Editing a nanobody against a HicA family toxin

A lone arginine, set in a strand just ahead of a short acidic loop, is the most distinctive residue of this site, which also takes in neighbouring helices. The target is a type II toxin-antitoxin system HicA family toxin from Anaerolineae, possibly one domain of it.

Target sequence: MQRVKPRALVRALEKAGFVQQAQRGSHLRLWREADHCLVIVPLHQGRDIPTGTLRSILRDAHISPDEFAALLQK

Starting nanobody: EVQLVESGGGLVQAGGSLRLSCAASGFISDSSNNYWYRQAPGKEREWVAAIYPNGFILYADSVKGRFTISRDNSKNTVYLQMNSLKPEDTAVYYCNVKSRDYGPRYQPYWGQGTQVTVSS

Modelled complex:
């Protein structure tokens, strides 16, 4: 699993149909209407998302590793 | 409950083309995520292509430029146009729909698969 900053993860999730809904402190809520999927992304400025947290977010979002790698590209 | 049926597979020579279809028995809206996966013998299932509710389309690097995913909501059908086929594209191809379901849990729907065999 590659290292990913919060902004890159949020961008990838938005490409996959998630919409930013709300932020509580350092945590951003994103919602995908298609499957009523909620994910929460930690927004610790300048830091990579912990690998375990990233894996959990992608699992909850039903995004495979190969799909995620493609979403990260322009 | 949605049932998915893939069709359009077969035997084709390298360089040839096939068009796969994934017909759904239930409602597929433009708010559904639609995917194609494939599984070669002895390998894990791998993602091939996605079309998202916002119309965004992605491809795995191994098929980019050769495969095209599309959706026809009036026919409740998702397509995969496969051009310039190579022997390494040989696999069972599966469609997958991630659609809204009532309740707190996501429920993916999978088809039974269609065999694509590419000979050299």

Numbering runs sequentially along each chain, and every edit is to the binder. All structures and effects on binding were computed from predicted interfaces, and none was measured.

1. N33I in CDR1 and K98R in CDR3 greatly improved predicted binding over the starting design, which could not be placed reliably on the target. Binder I33 now lay against target R32 and A34. Binder R98 formed a salt bridge with target D35 and both hydrogen-bonded to and rested on H62, despite the positive R32 nearby. Neither edit could be credited alone, and the pair became the running best.

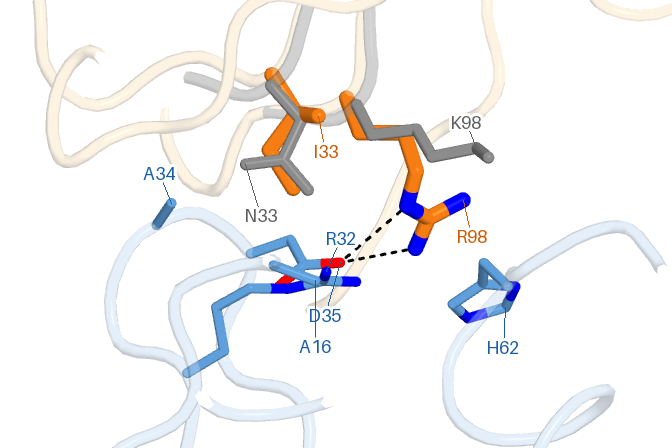
K98R and N33I near target R32, A34, D35 and H62, with old side chains gray, new ones orange and target residues blue. Here and below, any dashes link polar atoms that lie close in one sampled model; some don't hold up in repeat predictions, and the text doesn't count them.

2. With L58V in CDR2, predicted affinity rose. Valine touched the same target helix residues as leucine, A70 and L71. The shorter side chain may have fitted this nonpolar patch more comfortably, though the contacts did not show why. The edit was kept.

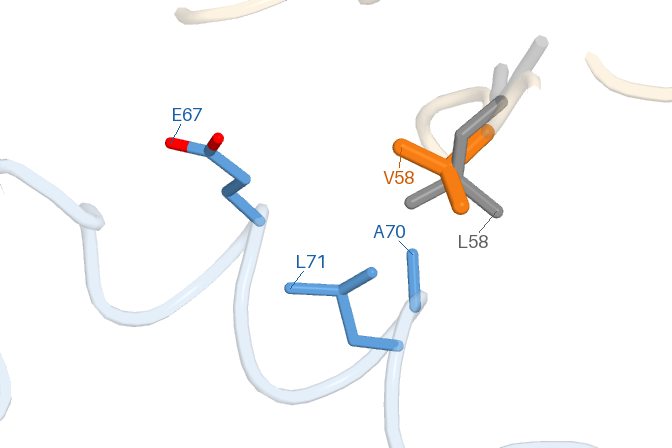
L58V beside target E67, A70 and L71.

3. I33L with Y52S in CDR2 had a strongly negative predicted effect, and the variant had no dependable placement. Binder Y52 had lain against target A16, E67 and L71 and hydrogen-bonded to E67, a span serine probably could not cover. Leucine's different branching may also have disturbed the fit at target R32 and A34. Both edits were dropped.

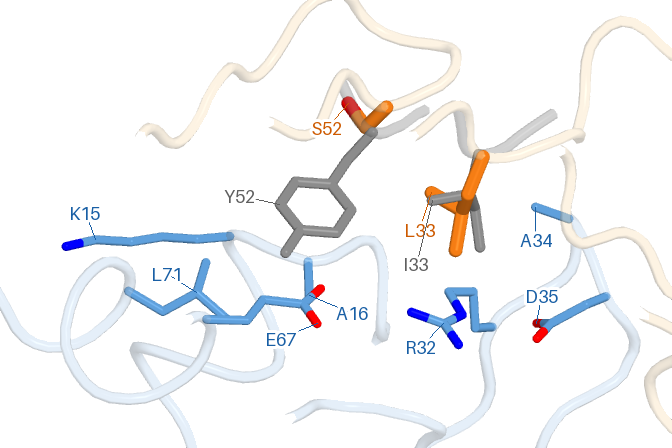
Y52S and I33L laid onto the earlier pose, near target A16, R32, A34, E67 and L71.

4. S31N, F56H and P104G together improved predicted binding. In CDR1, N31 settled against target A34, which serine had only grazed. In CDR2, H56 kept the contact with target K15 but gave up L71. CDR3 position 104 made no lasting contact either way, although glycine may have loosened the loop: binder Y106 gained target D35 while binder R100 eased off A34. All three were carried forward, their separate shares unknown.

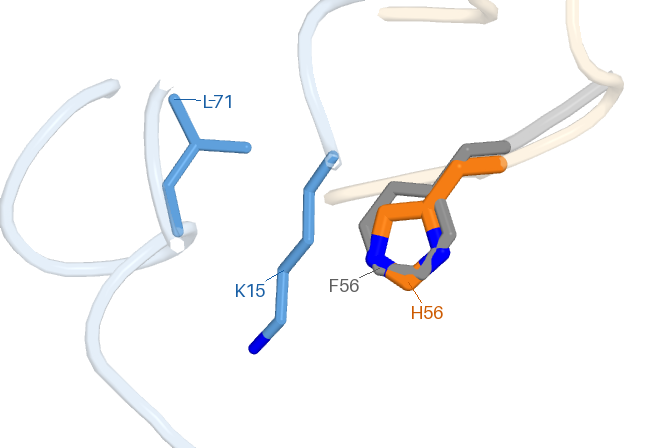
F56H beside target K15 and L71.

5. Predicted affinity fell sharply with Y35H, Y52A, N54Y and H56Y, and no reliable complex emerged. Binder Y35 in CDR1 and Y52 had both hydrogen-bonded to target E67, N54 in CDR2 had bonded to the backbone of target E14 and K15, and H56 had rested on K15. With so much altered at once, no single cause could be picked out. The running best stood.

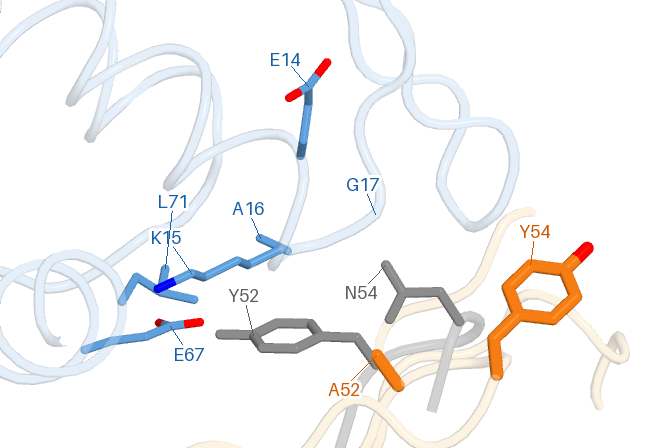
Y52A and N54Y laid onto the earlier pose, near target E14, K15, A16, E67 and L71.

6. N31M, R98G and Y106D reduced predicted binding. Methionine added contact with target E33, but glycine surrendered R98's salt bridge to D35 and hydrogen bond to H62. Aspartate, in CDR3, lost Y106's hold on target A34, D35 and H36 and only brushed H62. The losses along the acidic loop probably outweighed the gain, and the variant was set aside.

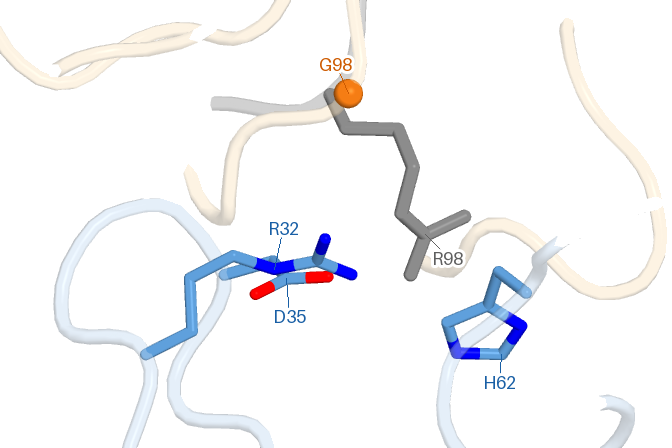
R98G near target R32, D35 and H62.

7. For S99Q in CDR3, the predicted effect was negative. Serine and glutamine each only skimmed target A34, so the contacts offered no explanation. The running best retained serine.

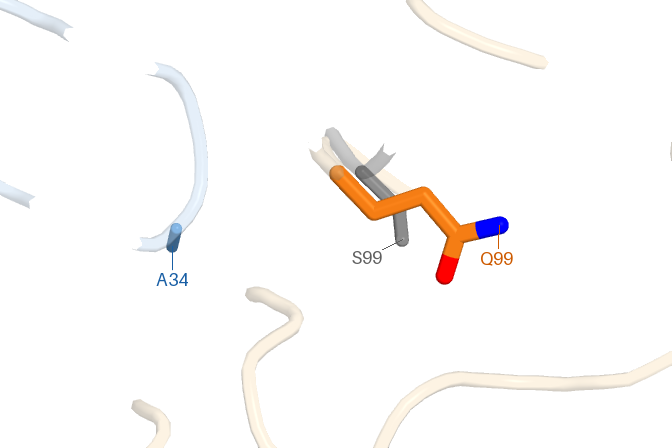
S99Q beside target A34.

8. Y35N left predicted binding essentially unchanged. The shorter asparagine lost the hydrogen bond to target E67 and scarcely reached it, while binder I33 picked up contact with target D35. This suggested that the bond from position 35 was dispensable or readily offset. Tyrosine stayed.

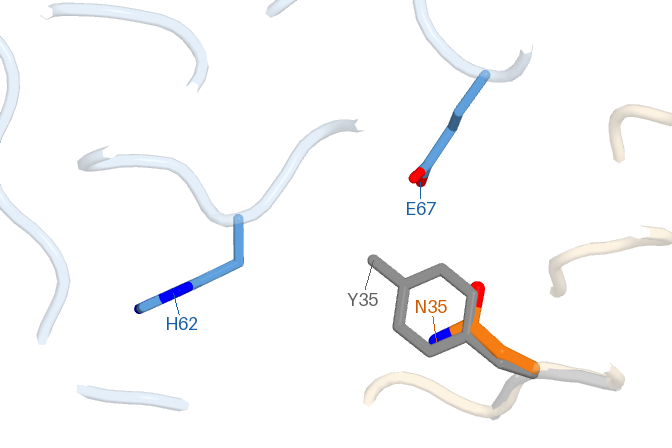
Y35N near target H62 and E67.

9. Predicted affinity rose with P53G, S99Q, R100V and Y106P. In CDR3, V100 formed a backbone-to-backbone hydrogen bond with target A34 and nestled against D35 and H36, whereas arginine had hardly reached A34. P106 kept only D35 among the tyrosine's partners, Q99 remained marginal, and G53 in CDR2 made no lasting contact. Valine favors an extended backbone, which may have helped it pair with the target's loop, but no variant isolated it. All four joined the running best, including S99Q, which had been unfavorable alone.

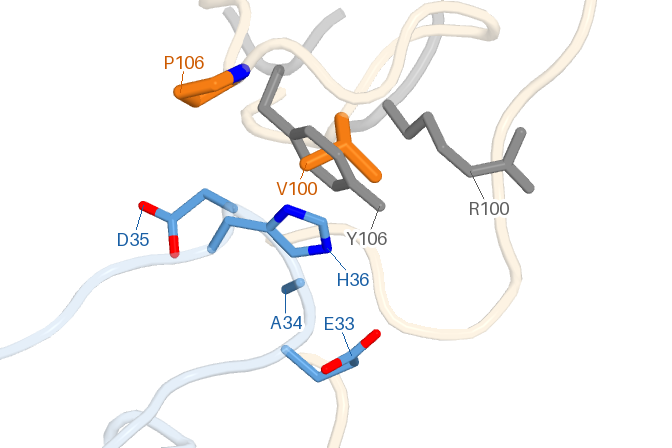
R100V and Y106P along target E33, A34, D35 and H36.

10. N31Q, Y52F, V100A and P106V greatly reduced predicted binding. Q31, A100 and V106 kept their predecessors' contacts, including the backbone bond to target A34. Phenylalanine, lacking tyrosine's hydroxyl, stayed against target A16 and L71 but lost K15 and the hydrogen bond to E67. Binder Y35 let go of E67 too. Leaving that carboxylate without these partners was a plausible cause, and the edits were discarded.

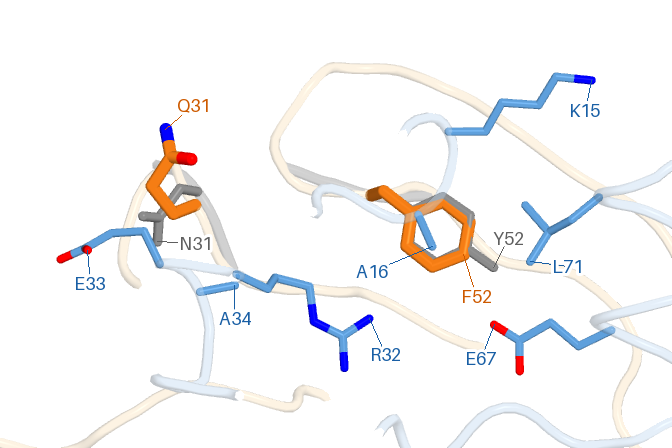
Y52F and N31Q near target K15, A16, A34, E67 and L71.

11. Y52M with Q99V had a large negative predicted effect, leaving the binder's position uncertain. Q99 had only grazed target A34 and D35, so suspicion fell mainly on position 52. Methionine is hydrophobic, but has neither a flat ring for target K15, A16 and L71 nor a hydroxyl for E67. Neither edit was kept.

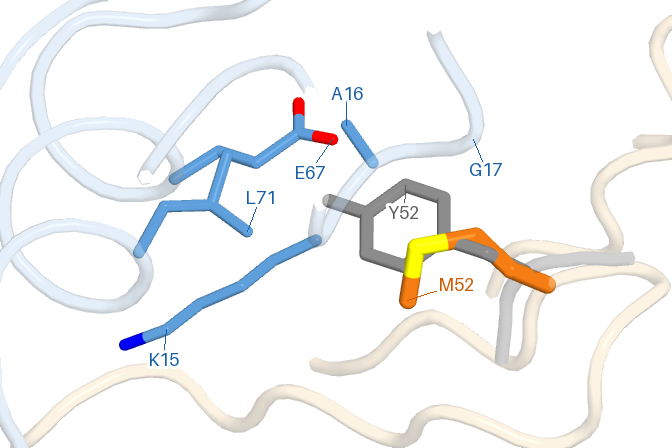
Y52M laid onto the earlier pose, near target K15, A16, E67 and L71.

12. With I33K alone, predicted affinity fell steeply. Lysine gained a salt bridge to target D35, but lost isoleucine's contact with A34 and put a positive charge against R32, from which binder R98 moved away. The new salt bridge apparently could not make up for burying charge where a nonpolar side chain had fitted. Isoleucine remained.

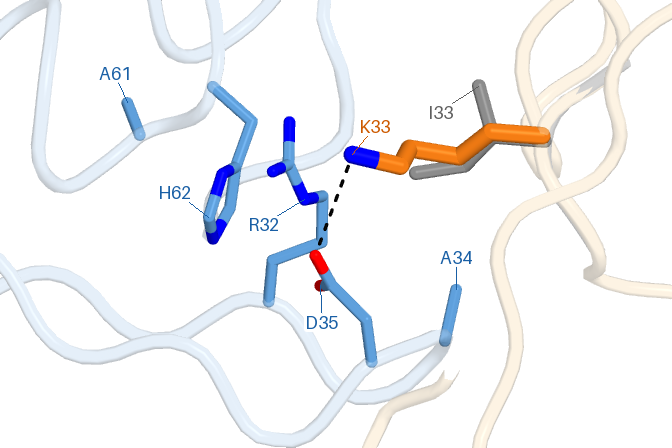
I33K among target R32, A34, D35 and H62.

13. I33V and R98V reduced predicted binding. The smaller V33 still met target R32 but no longer A34. V98 touched target D35, yet could not form a salt bridge and lost H62 altogether. Either loss could have mattered, and the running best was unaltered.

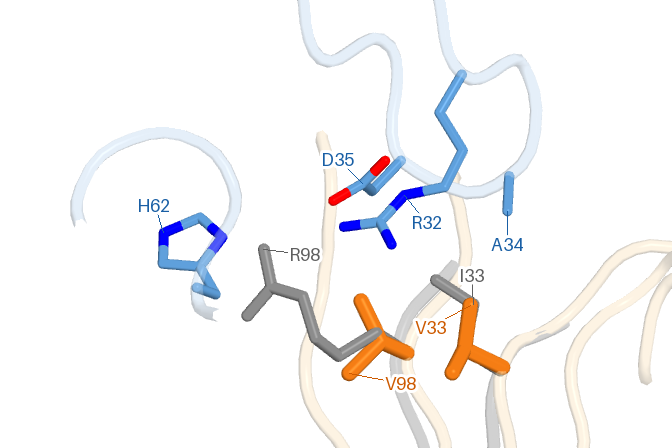
R98V and I33V near target R32, A34, D35 and H62.

14. The predicted effect of V58M, Y59Q and R98Q was negative. In CDR2, M58 still lay against target A70 and L71, and position 59 stayed at the fringe of A70. The clearest change was at Q98, which lost the salt bridge to target D35 and only brushed A34 and H62, suggesting that polarity could not replace arginine's charge and reach. The variant was dropped.

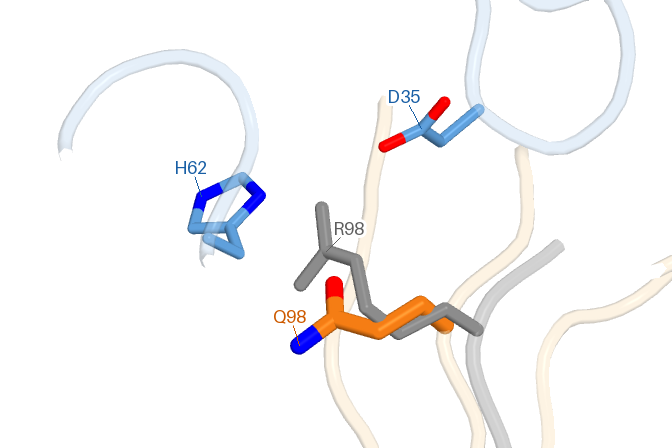
R98Q near target D35 and H62.

15. Predicted binding was much reduced by I33W with Y52W, and no trustworthy arrangement was found. Tryptophan may have been too bulky for I33's place against target R32 and A34, or unable to reproduce Y52's hydrogen bond to target E67. Both earlier residues stayed.

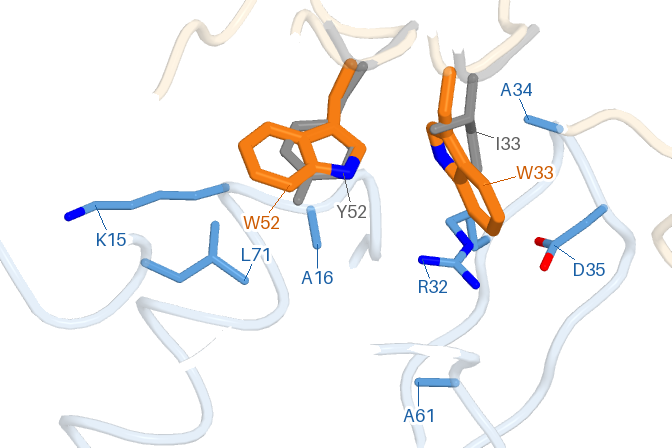
Y52W and I33W laid onto the earlier pose, near target K15, A16, R32, A34 and L71.

16. Y35Q made no appreciable difference to predicted affinity. Glutamine preserved the hydrogen bond to target E67 without the ring's close contact. Together with Y35N, this implied that position 35 did not need an aromatic residue. The running best kept tyrosine.

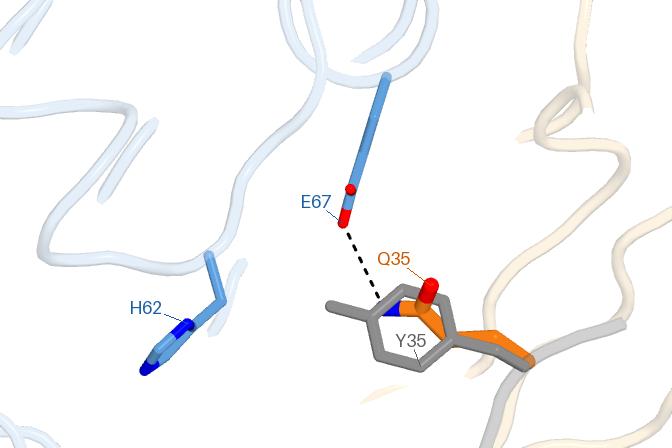
Y35Q near target H62 and E67.

17. With G53P, H56Y, V58N and V100L, predicted affinity dropped heavily and the complex could not be modelled with confidence. Asparagine made the partner of target A70 and L71 polar, while tyrosine and leucine enlarged the side chains facing K15 and the D35–H36 stretch, respectively. Proline had been tolerated at 53 in earlier designs. The cause remained unresolved, and none was adopted.

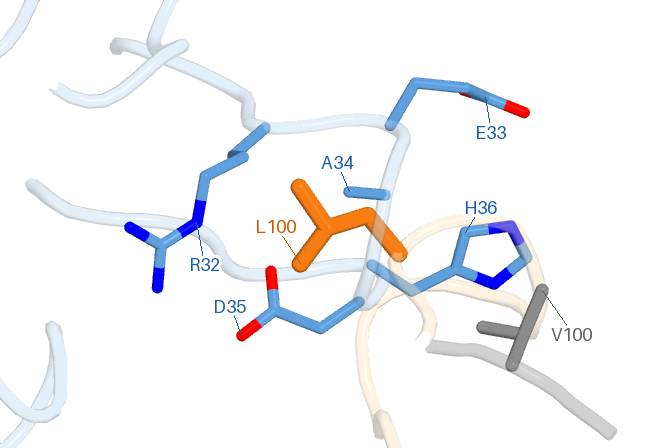
V100L laid onto the earlier pose, near target A34, D35 and H36.

The best design overall was variant 9, with a confidently modelled interface and far better predicted binding than the start. It carried S31N, N33I, P53G, F56H, L58V, K98R, S99Q, R100V, P104G and Y106P.

Final nanobody: EVQLVESGGGLVQAGGSLRLSCAASGFISDNSINYWYRQAPGKEREWVAAIYGNGHIVYADSVKGRFTISRDNSKNTVYLQMNSLKPEDTAVYYCNVRQVDYGGRPQPYWGQGTQVTVSS

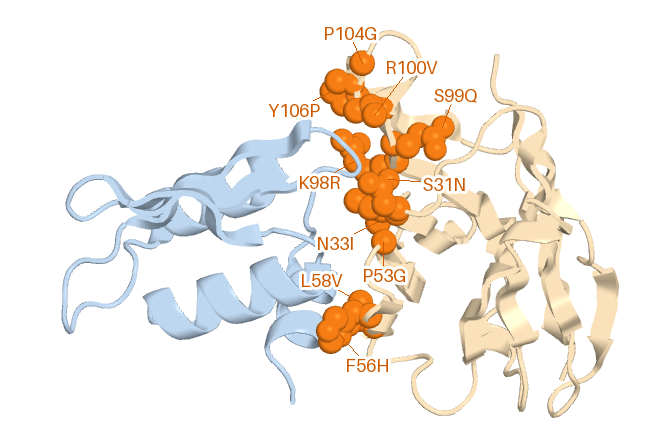
The final complex, with the target pale blue, the binder pale orange and side chains that differ from the start as orange spheres.

Along the target's acidic loop, the predictions favored isoleucine at binder position 33 against R32 and A34, and arginine at 98 to engage D35 and H62. They also favored a design with valine at 100, pairing backbones with target A34, flanked by binder N31 and P106, although those edits came only in groups.

On the helical side, they favored tyrosine at 52, with its ring against target K15, A16 and L71 and its hydroxyl on E67, and a compact nonpolar valine at 58 for A70 and L71. Binder N54 and H56 held the target's E14–K15 stretch, while framework W47 lay against target D66, E67 and A70 and framework K64 hydrogen-bonded to target Q73. Position 35 accepted asparagine or glutamine as readily as tyrosine.

The clearest thing to avoid was lysine at 33, even with the salt bridge it offered. The predictions also went against every variant that replaced Y52, R98 or I33 in other ways, though each of those carried several edits.